Biochemist: The target is TNF receptor-associated factor 6-A-like from Hydra vulgaris: MESSDLEKYGGYNAQFLHELLDDYECPVCSMALREPVLTLCGHRLCFSCSEEIKKRNYGVLVCPLDKTILNSEKVFPDKFTERAILQLKVKCDNFLKSCQWTGELKTIN

The starting binder is a nanobody, numbered sequentially along its chain: DVQLVESGGGLVQPGGSLRLSCAASESILSFLALAWYRQGPGEQRELVAVIQLLGITRYADSVKGRFTISRDNAKNMVYLLMSNLRPEDTAVYYCNRRRHGPWGQGTQVTVSS

Computed backbone of the complex, before any changes:
């Protein structure tokens, strides 16, 4: 991983207009899922978080919630969840003081 | 079953310090974001601090600058160092993975003269 990619590691660190659904939060990085993968055991991780687990676990991805060993046949890109998250409304970092913009997450990422 | 056990609470005077400990039963918990929560008398449980896999931390505004969350993966431990304690910090403190799982018994912190 190049050092320039460290800023995109993990999920989206955005101020959501409404409370984020539990299923949209990555259990590894505690942020909104970025490039989510769905595991066969029914859990979602950011793609980069799944790769970090694999790196720290001798090349073996394990579900951190239930210990299921996950090979490539048990992990799938979750485009439905990805689109849903990118459509969530976010607000600017200084919403109440210097900026009152809101918009969809995809417009700022 | 993976267990998280809180300890280190007690009675402390205002301005004092206390370190809470959260012992994880398995090393797999080092891959999860772990958090401290607290619940004061008659209040809802609130998030206090989060530490995630890469060591990035977040804090509630009410404790920022006074509390420090840390993690020792070799010992399967998460800590909350609380400094400059105030009476409003009185609560039962819980360690848990974010938004999931059963709550433990917690550890009581009481800040009183």

Every structure and binding outcome here comes from prediction rather than measurement.

How does predicted affinity change with Q52I in the binder?

Structural biologist: Predicted affinity falls sharply. Binder Q52 rests against target C29, whereas the isoleucine variant has no reliable placement on the target. The site may need a polar side chain, but there are no new contacts to judge by.

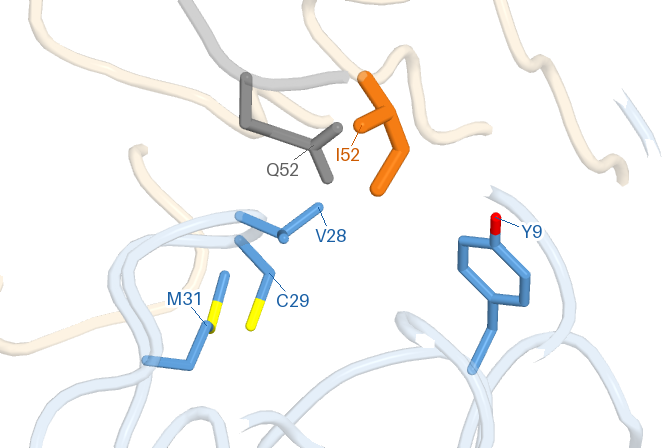
Q52I near target Y9, V28, C29 and M31, with the old side chain gray, the new one orange and target residues blue. Throughout, dashed lines are the polar contacts of just the one model drawn; the text counts only contacts that most of the models share.

Biochemist: Does R98G improve predicted affinity?

Structural biologist: No, it drops steeply, and the binding arrangement becomes uncertain. Binder R98, in CDR3, makes no consistent target contact in the starting design, so contacts don't explain this. Glycine may make the loop too flexible.

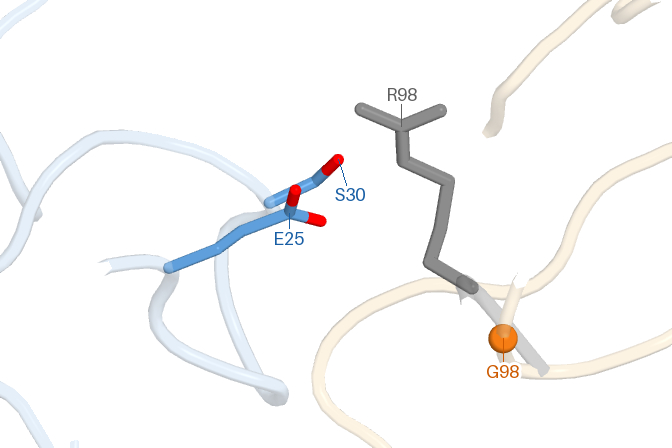
R98G, superimposed on the earlier pose, with target E25 and S30.

Biochemist: Would L53I make the nanobody bind any differently?

Structural biologist: Yes, it is predicted to bind far more weakly. Binder L53, in CDR2, nestles against target V28, E52 and R56, and the variant cannot be placed with confidence. Isoleucine branches closer to the backbone, so shape may matter here as well as hydrophobicity.

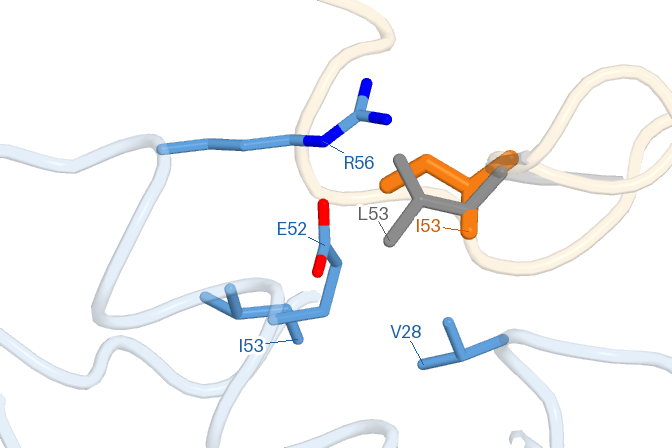
L53I, superimposed on the earlier pose, with target V28, E52, I53 and R56.

Biochemist: Describe the effect of Q52N.

Structural biologist: Predicted affinity rises. Binder N52 keeps glutamine's contact with target C29 and adds a hydrogen bond to its backbone. Being one carbon shorter probably positions the amide better. Binder E26 and R97 stop packing against target K67 and L65, respectively, yet this variant becomes the working design.

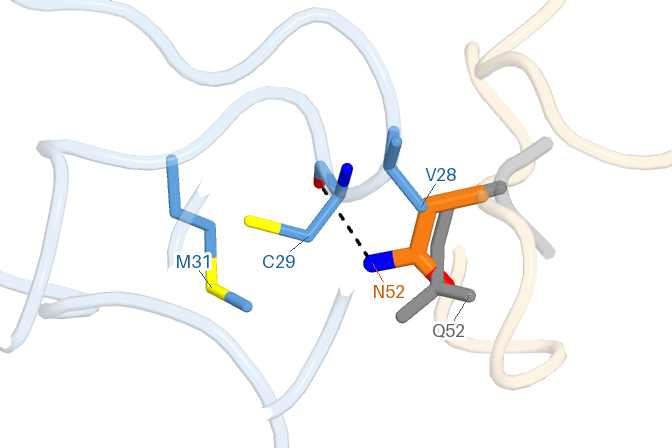
Q52N with target V28, C29 and M31.

Biochemist: Do A33P and L53D together improve predicted affinity?

Structural biologist: No, it drops a long way. Binder A33 makes backbone hydrogen bonds with target P27 and V28. Proline, which lacks an amide hydrogen, only rests against target V28 and S30. In the working design, binder L53 supplements its packing with backbone hydrogen bonds to target V28 and R56. Aspartate trades all that for a hydrogen bond to target Y9 and a salt bridge with R56.

The binder also shifts, gaining contacts through its F31 and I56 while its E26 and I28 let go of target K67. Either substitution could be responsible.

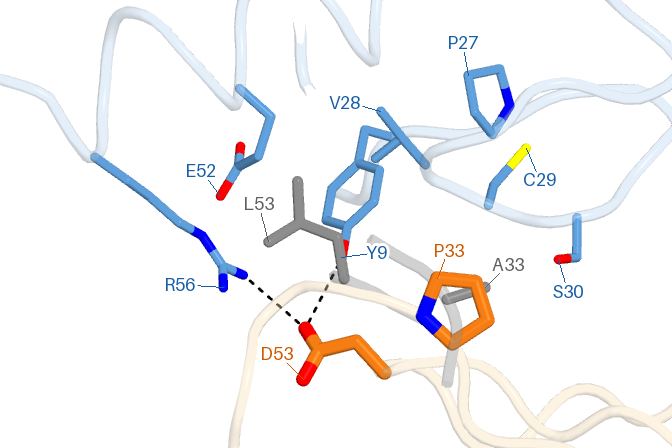
A33P and L53D with target Y9, P27, V28, S30 and R56.

Biochemist: Would F31Y with R98P bind differently from the working design?

Structural biologist: Yes, more strongly in the prediction, and both are carried forward. Binder Y31, in CDR1, keeps phenylalanine's contacts with target I53 and V62 but leans on R56 instead of N57. Binder R98 by now has a salt bridge with target E25 and a hydrogen bond to S30, residues that proline only grazes. Proline may compensate by stiffening the loop, but this variant cannot separate the two substitutions.

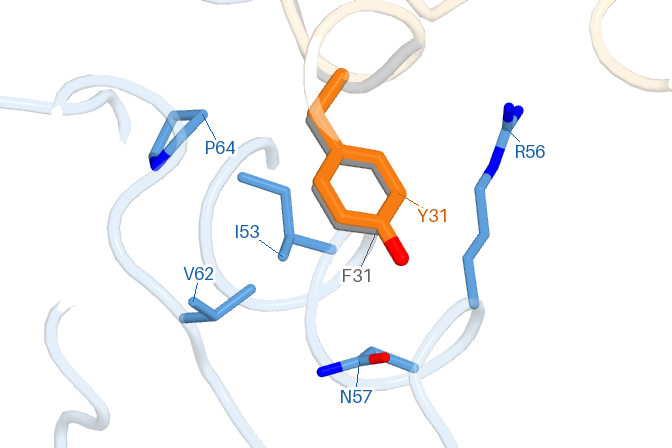
F31Y with target I53, R56, N57, V62 and P64.

Biochemist: What change comes with I28S?

Structural biologist: Predicted affinity falls. Binder I28 covers target V62, P64 and K67, while serine reaches only K67. A small polar side chain probably leaves this largely hydrophobic patch underfilled.

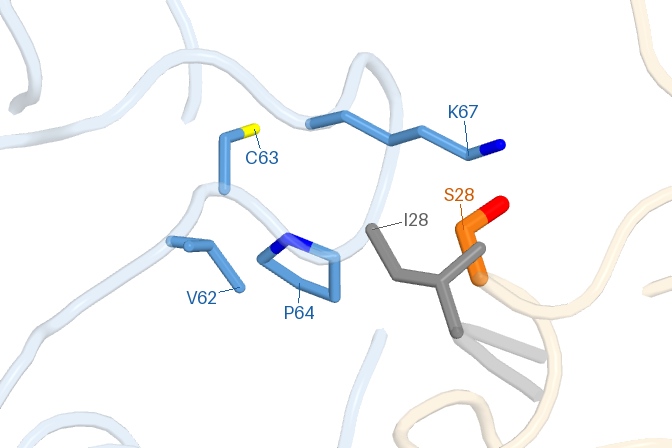
I28S with target V62, C63, P64 and K67.

Biochemist: Tell me whether Y31F improves predicted affinity.

Structural biologist: No, it drops. Phenylalanine still meets target I53 and V62, but switches from R56 back to N57. Because binder P98 stays in place, this isolates a benefit from tyrosine, perhaps because its more polar ring suits the target's arginine. The proline's own contribution remains unknown.

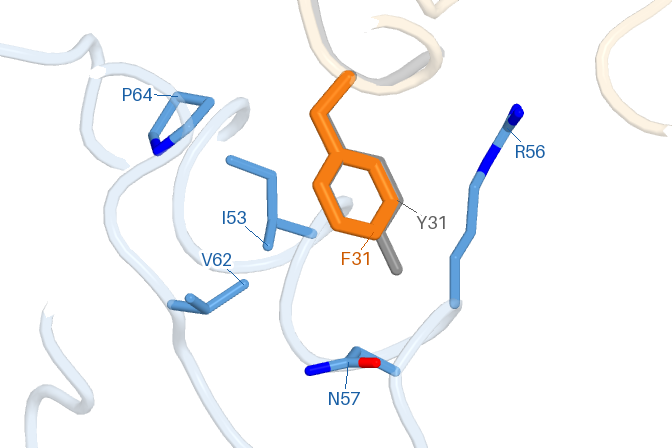
Y31F with target I53, R56, N57, V62 and P64.

Biochemist: Would Y31I make any difference to binding?

Structural biologist: Yes, predicted binding is much weaker. Binder Y31 spans target I53, R56 and V62, and with isoleucine no dependable complex emerges. Both aromatic residues fare better, which suggests this surface needs a broad, flat ring.

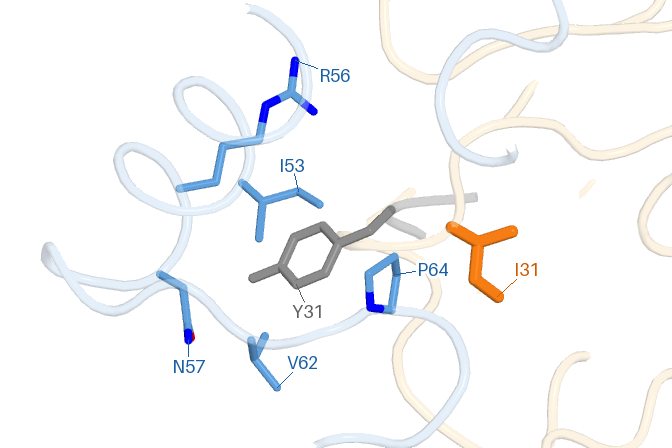
Y31I, superimposed on the earlier pose, with target I53, R56, N57, V62 and P64.

Biochemist: How does predicted affinity respond to L54D?

Structural biologist: It falls greatly. Binder L54 lies against target Y9 and E52. Aspartate still touches target Y9 and adds a hydrogen bond to it, but loses E52, plausibly because the two negative charges repel. New packing between binder R99 and target E25 does not rescue the variant.

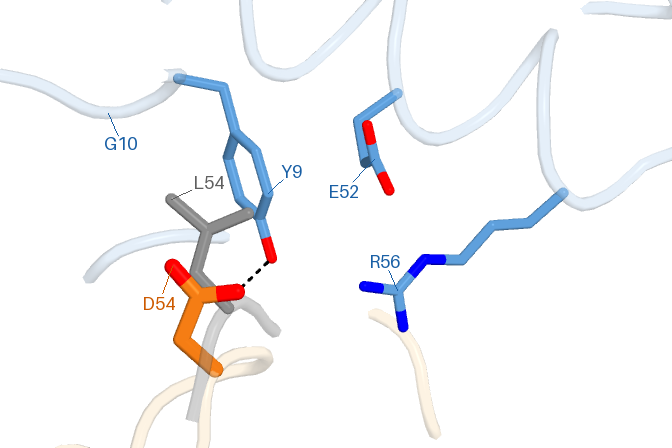
L54D with target Y9, G10, E52 and R56.

Biochemist: Is L53F an improvement?

Structural biologist: No, computed affinity drops sharply. Phenylalanine keeps the backbone bond with target V28 and leucine's packing partners, and also reaches target I53. However, the backbone bond to target R56 disappears, and binder Y31 loses target V62. The larger ring may crowd its neighbors.

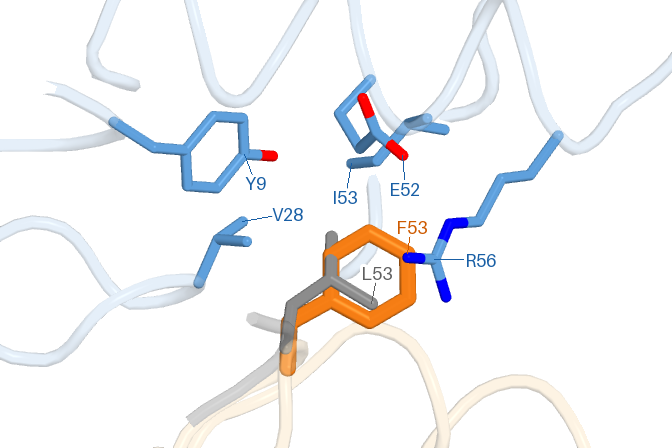
L53F with target Y9, V28, E52, I53 and R56.

Biochemist: Would R58K alter binding?

Structural biologist: No, predicted binding is essentially the same. Binder R58 hydrogen-bonds to target S30, including its backbone, whereas lysine bonds to target N13. Either the exchange is even or these bonds count for little. The working design keeps arginine.

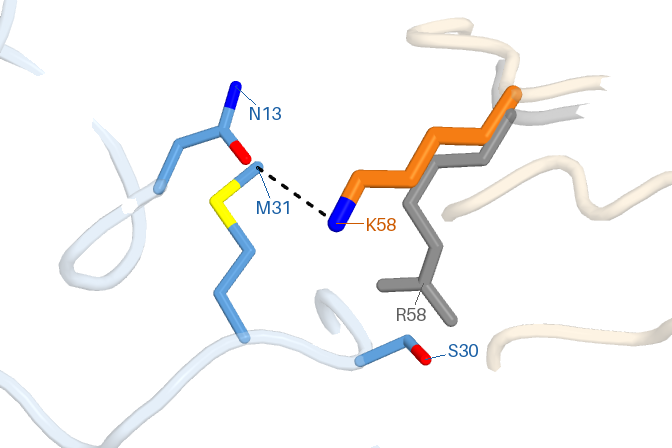
R58K with target N13, S30 and M31.

Biochemist: Describe what happens with N52L.

Structural biologist: Predicted affinity falls steeply. Leucine still touches target C29, but its side chain cannot make asparagine's hydrogen bond. Binder A33 and L53 also lose their backbone bonds with target V28, and A33 loses contact with target S30. The asparagine seems to hold the surrounding backbone pairing in place.

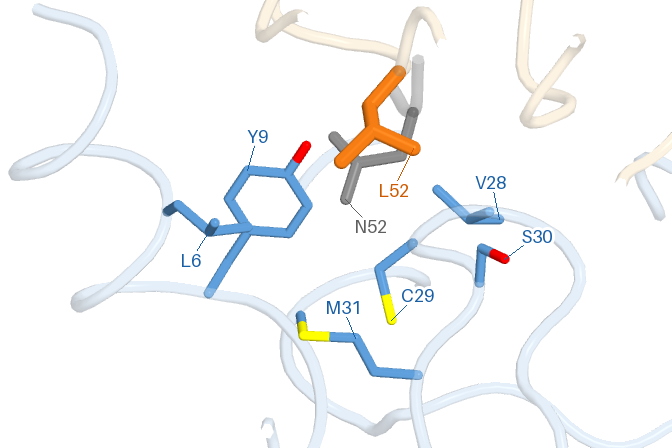
N52L with target L6, Y9, V28, C29, S30 and M31.

Biochemist: Does L54Y raise predicted affinity?

Structural biologist: Yes, it improves. Binder Y54 retains leucine's contacts with target Y9 and E52 and extends to G10, C29 and C49. The ring probably fills space that leucine leaves open, without bringing a negative charge to target E52. The substitution joins the working design.

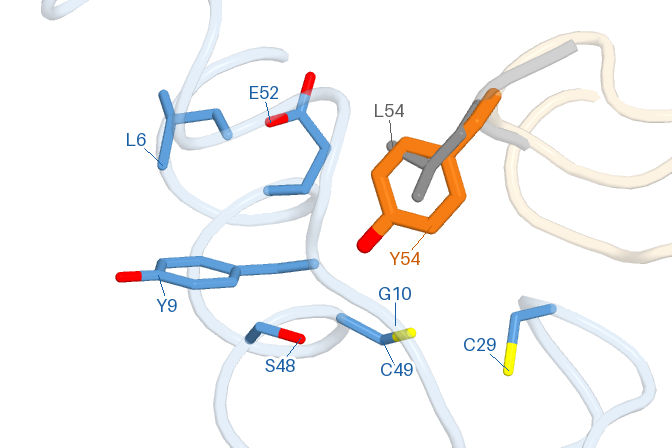
L54Y with target Y9, G10, C29, C49 and E52.

Biochemist: Would R99F leave the nanobody binding any differently?

Structural biologist: Yes, it is expected to bind more weakly. Binder R99 forms salt bridges with target D22 and E25 and a hydrogen bond to the backbone of target L20. Phenylalanine sits against target D22, E25 and P27 without those bonds. Although binder Y31 gains a hydrogen bond to target N57, the acidic patch appears to prefer a positive partner.

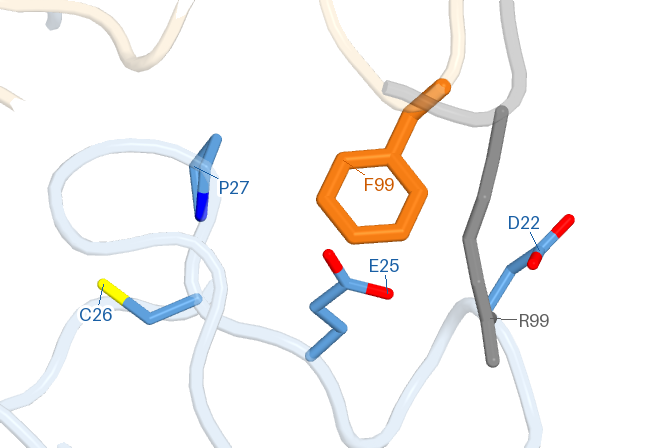
R99F with target D22, E25, C26 and P27, the old binder superimposed on the new pose.

Biochemist: What is the effect of L32F?

Structural biologist: Predicted affinity falls. Binder L32 fits among target P27, P64 and L65, and phenylalanine keeps only P64. The rigid ring probably matches that spot less well, and added packing of binder R99 against target E25 does not make up the difference.

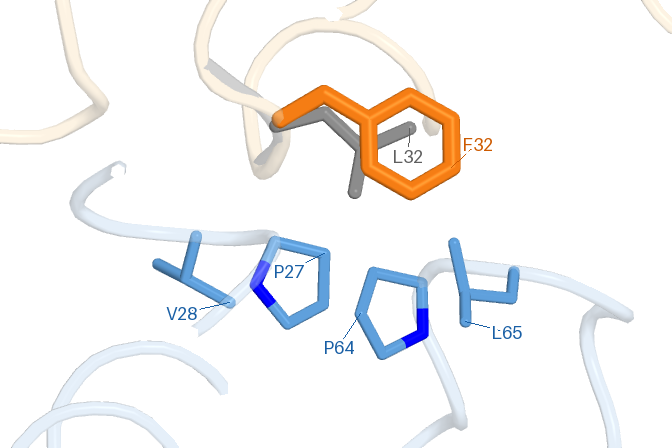
L32F with target P27, V28, P64 and L65.

Biochemist: Which design is best overall?

Structural biologist: The one carrying F31Y, Q52N, L54Y and R98P. Its interface is confidently modelled, and its predicted binding is far better than the starting design's.

Its sequence is: DVQLVESGGGLVQPGGSLRLSCAASESILSYLALAWYRQGPGEQRELVAVINLYGITRYADSVKGRFTISRDNAKNMVYLLMSNLRPEDTAVYYCNRPRHGPWGQGTQVTVSS

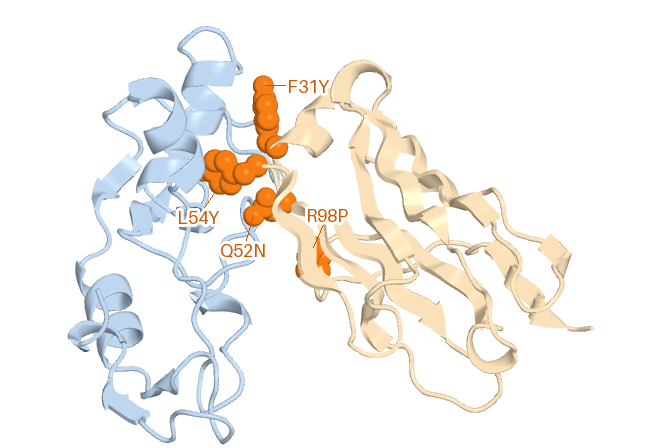
The final complex, with the target pale blue, the binder pale orange and side chains that differ from the start as orange spheres.

Biochemist: What does this target want from a binder?

Structural biologist: The predictions favor hydrogen bonds to the backbone of the target loop from P27 to C29, made by the backbones of binder A33 and L53 and by the short amide of binder N52.

Around that core, they favor side chains matched to each site. Tyrosine suits binder position 31, against target I53, R56, V62 and P64, and position 54, against target Y9, G10, C29, C49 and E52. Leucine suits binder positions 32 and 53, and isoleucine suits 28. Complementary charges complete the interface, with binder R99 facing target D22 and E25 and binder E26 facing target K67. Binder R97 also touches target L65, though neither it nor binder E26 is tested by substitution. Binder position 58 accepts arginine or lysine.

On the binder, the predictions argue against hydrophobic replacements at 52, losing the ring at 31, serine at 28, aspartate at 54, glycine at 98, losing the charge at 99, and A33P combined with L53D. They also disfavor phenylalanine at 32 or 53 and even isoleucine at 53, so a hydrophobic site on this target seems to need a particular shape as well.